# Side-chain replacements in a minibinder against DNA topoisomerase IV

The target was DNA topoisomerase IV from Myroides, possibly a single domain of it.

Target sequence: MKTKLLYFLPLFFLLISCYNQERNCANFKTGKFEFVAEINGEKKVSTFVRTENLEIETFEGKTDSAAIRWVNDCEFVLEKLNPKTMADKKPVSIKIVTTNGDECTFEYGYVGDARRERGTIKKIADL

Starting binder: DEEEEFMKKLMVKVGKEDPEFMKKFEKWLKENGLDGDLSDEELYDLMVKYNDTQDYQGMLYYPLNQ

Here is the predicted structure of the unmutated complex.
Amino acid sequence: MKTKLLYFLPLFFLLISCYNQERNCANFKTGKFEFVAEINGEKKVSTFVRTENLEIETFEGKTDSAAIRWVNDCEFVLEKLNPKTMADKKPVSIKIVTTNGDECTFEYGYVGDARRERGTIKKIADL
Amino acid sequence: DEEEEFMKKLMVKVGKEDPEFMKKFEKWLKENGLDGDLSDEELYDLMVKYNDTQDYQGMLYYPLNQ
């Protein structure tokens, strides 16, 4: 019995090391990123630049910008700087759910709306 | 302030680095008689106005508005 307990200690340390993948939300606070989505069966890619308080997206020769307000290390709110419609005025809540190197998944939706969408981004450069 | 100045310059830089955006934006400037010698602040203001004429919400927002 004592000999079997000693063999568990090395295995336990290995499991702790493998299990200990922490979220690194700070890596996604600023930078240049790609967002990939499927729209009508086609893979579409936009790029965006994110600073501490500003996000600028380009897609198919169009740009759009939003202010960023961080709620905590992994959650922030987007508000369009130049809203065109009443829907554009609605803030969007974004929560980083998982990180893996320079990729993360996030959940997002309009504040006050129960509907949530999911996305993935890849960091392609520091600013 | 310095932060606002940086934001405007960044917006102009991001736009200028996208050839497809610049092609469309310069065409719009010519069509509206705005293709003069422009400062960065004037260019930022016009980029905002140009973007306002486009029916584009951002690719992130597309699923939210379905």

All structures and binding effects described here were predicted by computation, not measured in a laboratory.

## Leu64 to Phe and Gln66 to Ser

In the starting binder, the first parent, Leu64 of helix 4 lay against target Val92, Tyr108, Gly109 and Tyr110, while the terminal Gln66 made a backbone hydrogen bond to target Arg115. Against the target, the Phe64/Ser66 mutant was predicted to perform worse than the parent. Phe64 moved to target Arg115, Arg116 and Glu117, suggesting that the ring fitted leucine's site poorly, and Ser66 lost the hydrogen bond.

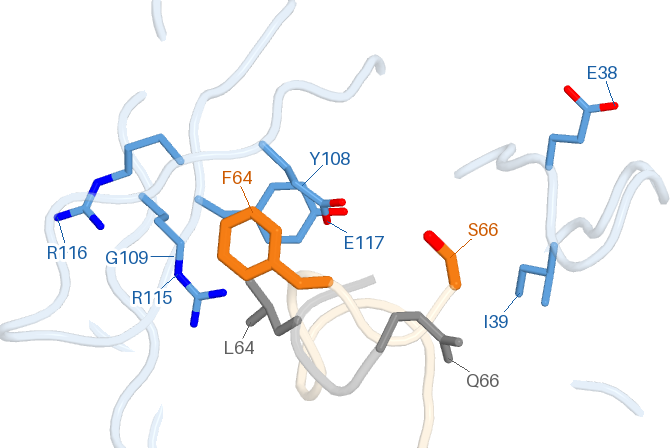
Leu64 to Phe and Gln66 to Ser, with old side chains gray, new ones orange, and target residues, including Tyr108 and Arg115, blue. The close-ups each come from a single predicted structure, whose polar contacts are dashed; the description keeps to bonds found in a majority of the models.

## Gln57 to Met and Met59 to Pro

In the binder's loop before helix 4, Gln57 made a backbone hydrogen bond to target Lys80, and Met59 spread across target strands, including Phe35, Ile39 and Phe59. With both replacements, predicted binding went up, and this mutant became the parent. Pro59 kept a smaller footprint on target Phe35, Ser46 and Phe59, while Met57 found no lasting partner. Proline may have helped by stiffening the loop.

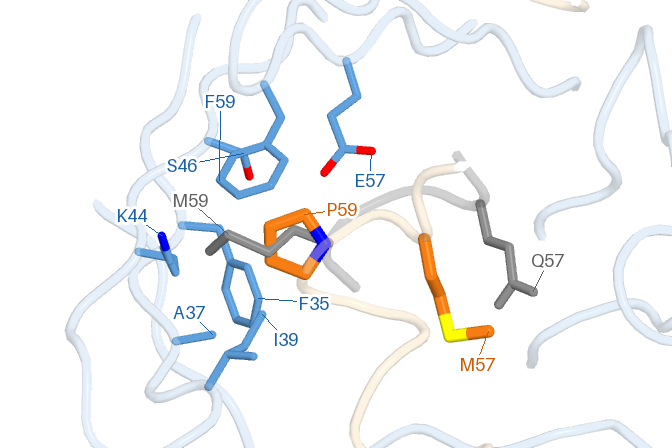
Gln57 to Met and Met59 to Pro, with target Phe35, Ser46 and Phe59.

## Phe6 to Tyr and Tyr56 to Met

Binder Phe6 in helix 1 grazed target Thr51, and loop residue Tyr56 rested on target Phe59 and Lys62. The mutant was predicted to bind far tighter than the parent, and replaced it. Met56 added contact with target Glu60 and a backbone hydrogen bond to Lys62. Since Tyr6 remained peripheral, a better seated loop seemed the likelier cause.

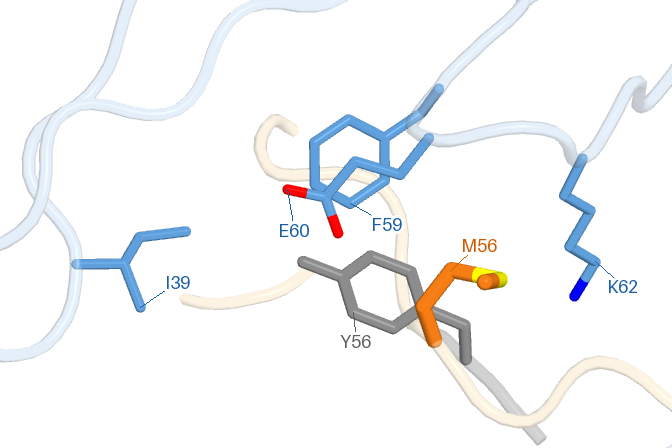
Tyr56 to Met, with target Phe59, Glu60 and Lys62.

## Lys24 to Gln and Tyr50 to His

Binder Lys24 (helix 2) and Tyr50 (helix 3) hydrogen-bonded to the target backbone at Glu60 and Gly61, respectively. Replacing them weakened predicted binding. Both new residues bonded to target Gly61, but binder Met56 lost its bond to target Lys62, which may explain the decline.

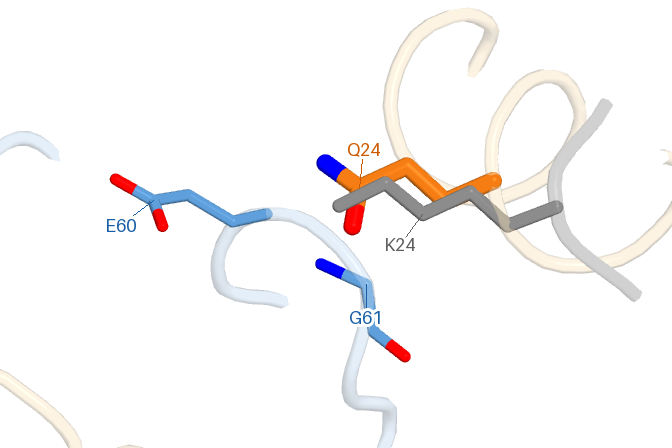
Lys24 to Gln, with target Glu60 and Gly61.

## Met7 to Thr, Phe21 to Gln and Met56 to Phe

Binder Met7 (helix 1) touched target Leu54 and Leu81, Phe21 (helix 2) touched target Gly61 and Thr63, and Met56 covered target Phe59, Glu60 and Lys62. In the predictions, this mutant performed far worse than the parent. Gln21 gained a bond to the target's Lys62 backbone, but Thr7 lost target Leu81 and Phe56 lost target Glu60. Reduced packing was a plausible cause, though no replacement was isolated.

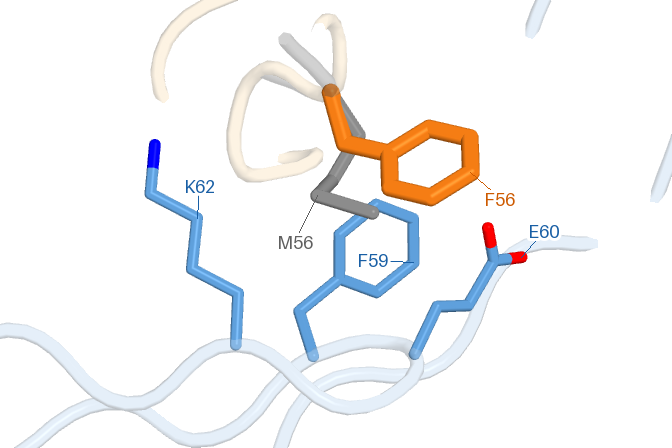
Met56 to Phe, with target Phe59, Glu60 and Lys62.

## Gly15 to Ala, Asp52 to Asn and Met57 to Asn

Binder Gly15 (helix 1), Asp52 (helix 3) and Met57 only brushed target Thr63, Lys84 and Phe59, respectively. With these replacements, predicted binding fell far below the parent's. The mutant could not be placed reliably on the target, which such marginal contacts did not explain.

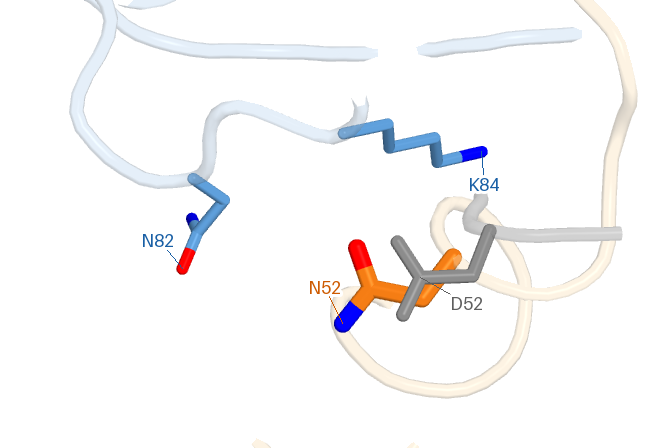
Asp52 to Asn, with target Asn82 and Lys84.

## Met7 to Thr and Met57 to Asn

Binder Met7 lay on target Leu54 and Leu81, whereas Met57 hardly reached target Phe59. Compared with the parent, the mutant was expected to bind far more weakly. No dependable binding arrangement emerged. Short, beta-branched threonine may have sacrificed both reach and helix stability, but Asn57, shared with the previous mutant, was also suspect.

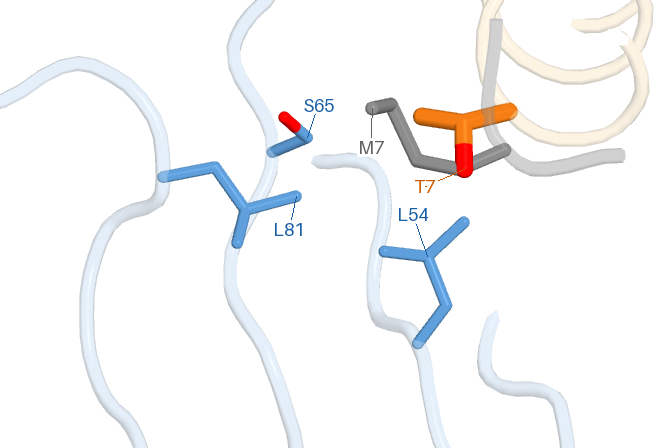
Met7 to Thr, with target Leu54, Ser65 and Leu81.

## Pro59 to Ser and Leu64 to Ala

Binder Pro59 sat against target Phe35, Lys44, Ser46 and Phe59, and Leu64 occupied the patch around target Val92 and Tyr108. The replacements greatly weakened predicted binding. The binder shifted, with Ser59 hydrogen-bonding to target Glu57 and Ala64 holding no stable contact. The new bond apparently could not repay the lost nonpolar packing.

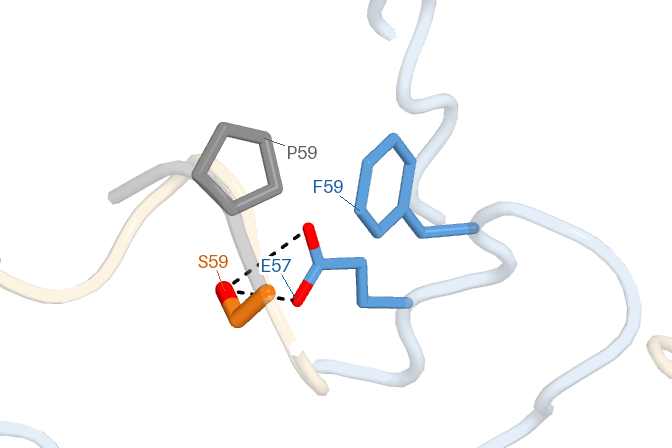
Pro59 to Ser, with target Glu57 and Phe59 and the old binder overlaid on the new pose.

## Met56 to Gln and Leu64 to Trp

Binder Met56 packed around target Phe59 and bonded to Lys62, while Leu64 contacted target Val92, Tyr108 and their neighbors. This mutant was computed to perform far worse than the parent. Gln56 traded that bond for one to target Glu60, and Trp64 left Val92 and Tyr108 for target Asp113 and Arg115. Like phenylalanine, tryptophan was probably too bulky there.

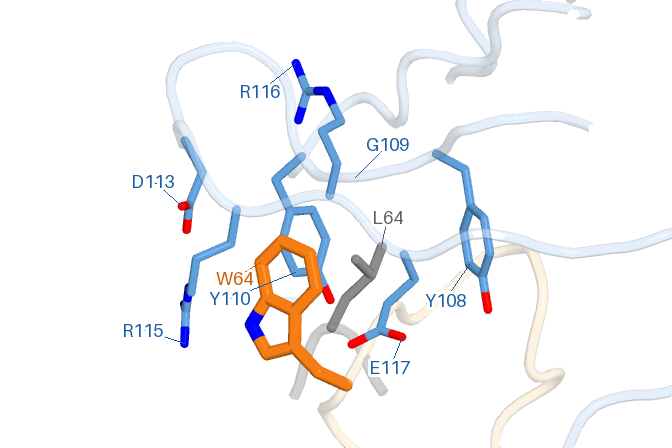
Leu64 to Trp, with target Tyr108, Tyr110, Asp113 and Arg115.

## Leu10 to Lys and Leu60 to Lys

Binder Leu10 (helix 1) met target Leu54 and Ile56, and loop residue Leu60 nestled among target Phe35, Phe48, Phe106 and Tyr108. With lysine at both positions, predicted binding dropped steeply. No trustworthy complex was found, probably because burying a charge in either hydrophobic patch would strip it of water without compensation.

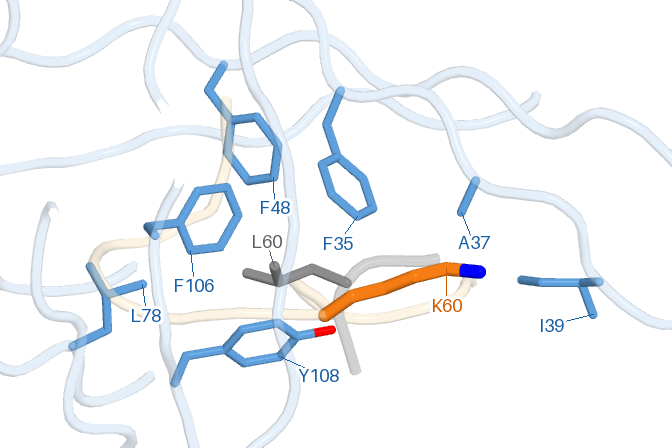
Leu60 to Lys, overlaid on the earlier design's pose, with target Phe35, Phe48, Phe106 and Tyr108.

## Phe21 to Gln, Lys24 to Thr and Met56 to Phe

Binder Phe21 touched target Gly61 and Thr63, Lys24 bonded to the target's Glu60 backbone, and Met56 lay on target Phe59, Glu60 and Lys62. The mutant was predicted to bind tighter, and became the parent. Gln21 hydrogen-bonded to the target backbone at Val45, Glu60 and Gly61, Thr24 did so at Glu60 and Gly61, and Phe56 kept methionine's contacts. Satisfying exposed backbone groups probably helped. Gln21 and Phe56 had fared badly alongside Thr7, suggesting that Thr7 was harmful, that they needed Thr24, or both.

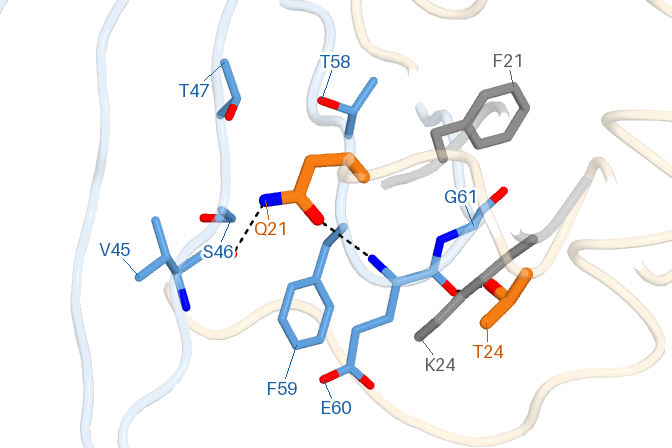
Phe21 to Gln and Lys24 to Thr, with target Val45, Glu60 and Gly61 and the old binder overlaid on the new pose.

## Gln21 to Phe and Met57 to Phe

Binder Gln21 held those backbone bonds and touched target Thr58, while Met57 skimmed target Phe59. The replacements sharply weakened predicted binding. Phe21 returned to target Gly61 and Thr63, and Phe57 stayed marginal. Losing glutamine's hydrogen bonds seemed costly, although Phe57 may have contributed.

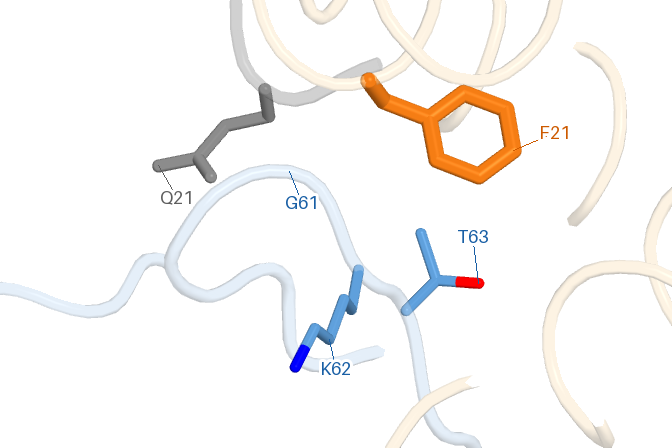
Gln21 to Phe, with target Gly61, Lys62 and Thr63 and the old binder overlaid on the new pose.

## Pro59 to Phe and Leu64 to Gly

Binder Pro59 rested by target Phe35 and Phe59, and Leu64 by target Val92 and Tyr108. The modelled mutant performed far worse than the parent. The binder moved, bringing its new phenylalanine against target Glu57 and Asp64, while Gly64 made only a backbone hydrogen bond to target Tyr110. Removing proline and adding glycine may also have loosened this segment.

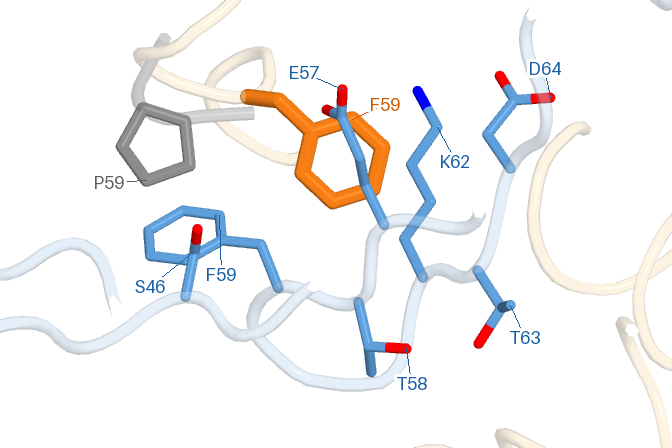
Pro59 to Phe, with target Glu57, Phe59 and Asp64.

## Gln54 to Ile, Phe56 to Arg and Tyr61 to Ala

Binder loop residues Gln54 and Phe56 both made backbone hydrogen bonds to target Lys62, and Tyr61 (helix 4) leaned on target Lys80 and Val92. With these replacements, predicted binding went down. Arg56 formed a salt bridge with target Glu60, but both Lys62 bonds vanished and Ala61 scarcely met the target. The charge pair apparently did not offset these losses.

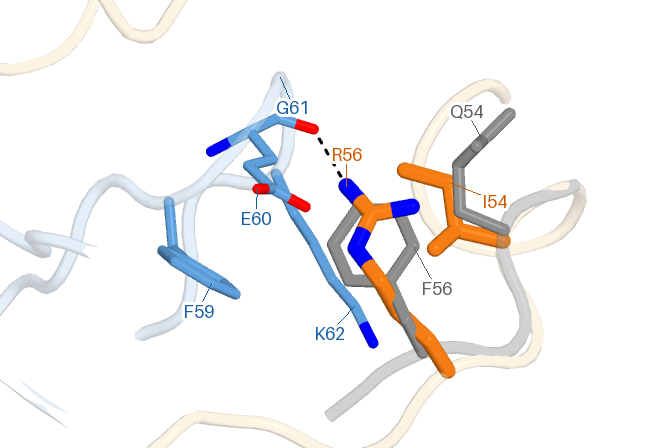
Phe56 to Arg and Gln54 to Ile, with target Phe59, Glu60 and Lys62.

## Leu10 to Phe and Pro59 to Arg

Binder Leu10 contacted target Leu54 and Ile56, and Pro59 contacted target Phe35, Lys44, Ser46 and Phe59. The mutant was expected to bind far more weakly than the parent. Its placement was uncertain. Phe10 may have crowded its site, or Arg59 may have freed the loop and brought positive charge near target Lys44.

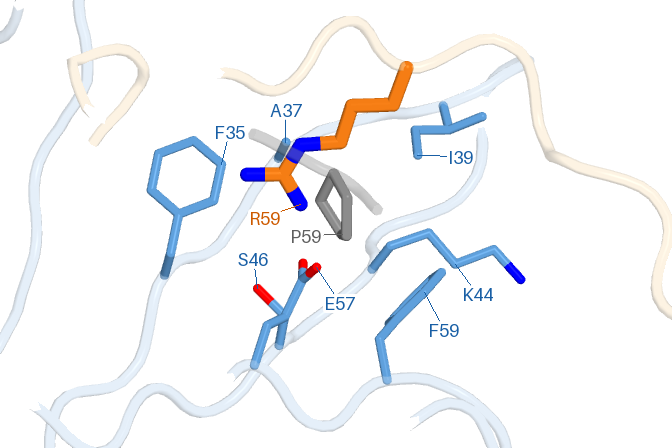
Pro59 to Arg, overlaid on the earlier design's pose, with target Phe35, Lys44 and Phe59.

## Tyr50 to Phe and Phe56 to Met

Binder Tyr50 bonded to the target's Glu60 backbone and touched Gly61 and Lys62, while Phe56 covered target Phe59, Glu60 and Lys62. The replacements greatly weakened predicted binding. Phe50, lacking the hydroxyl, lost the bond and nearly all contact. Met56 kept its backbone bond to Lys62 but stopped packing there. Because methionine had served an earlier parent, the missing hydroxyl seemed the likelier cause.

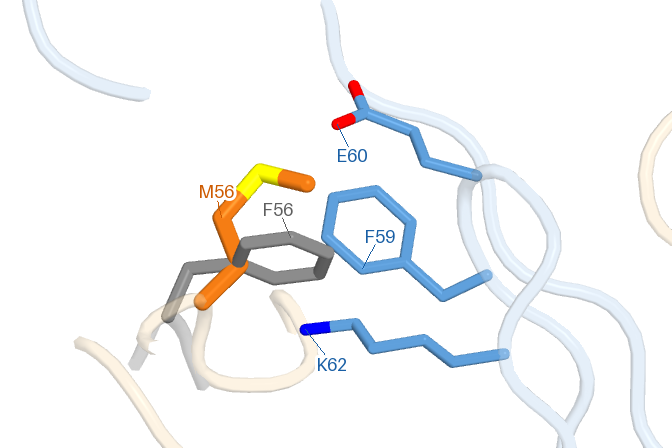
Phe56 to Met, with target Phe59, Glu60 and Lys62.

## The final design and the target's preferences

The best design came from Phe21 to Gln, Lys24 to Thr and Met56 to Phe, and carried Tyr6, Met57 and Pro59 from earlier parents. It was predicted to bind far better than the start, with a confidently modelled interface.

Final binder: DEEEEYMKKLMVKVGKEDPEQMKTFEKWLKENGLDGDLSDEELYDLMVKYNDTQDFMGPLYYPLNQ

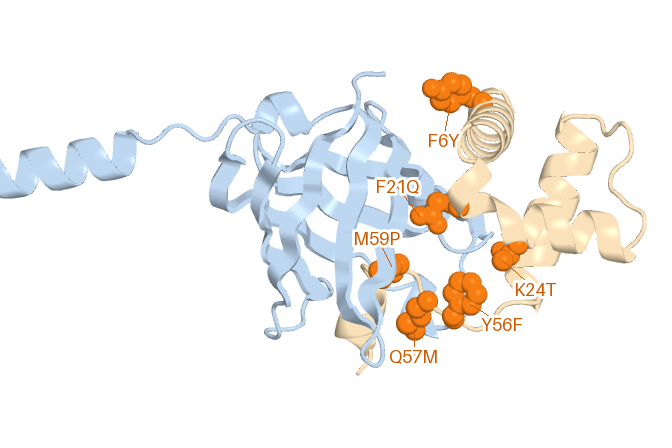
The final complex, with the target pale blue, the binder pale orange and side chains that differ from the start as orange spheres.

Because every mutant combined replacements, preferences at single positions remained inferences. The predictions favored nonpolar binder anchors of fitting size: Met7 and Leu10 around target Leu54, Leu60 in the target's aromatic cluster, and Leu64 on target Val92 and Tyr108. In the binder's loop they favored Pro59 and a nonpolar Phe or Met at 56, with Met57 retained despite its scant contact.

Around the target's Glu60 and Gly61 turn, the predictions favored side chains able to hydrogen-bond to backbone, namely binder Gln21, Thr24 and Tyr50. They disfavored mutants that put charges on hydrophobic patches, shortened Met7, enlarged or shrank Leu64, replaced Pro59, or removed the Tyr50 hydroxyl.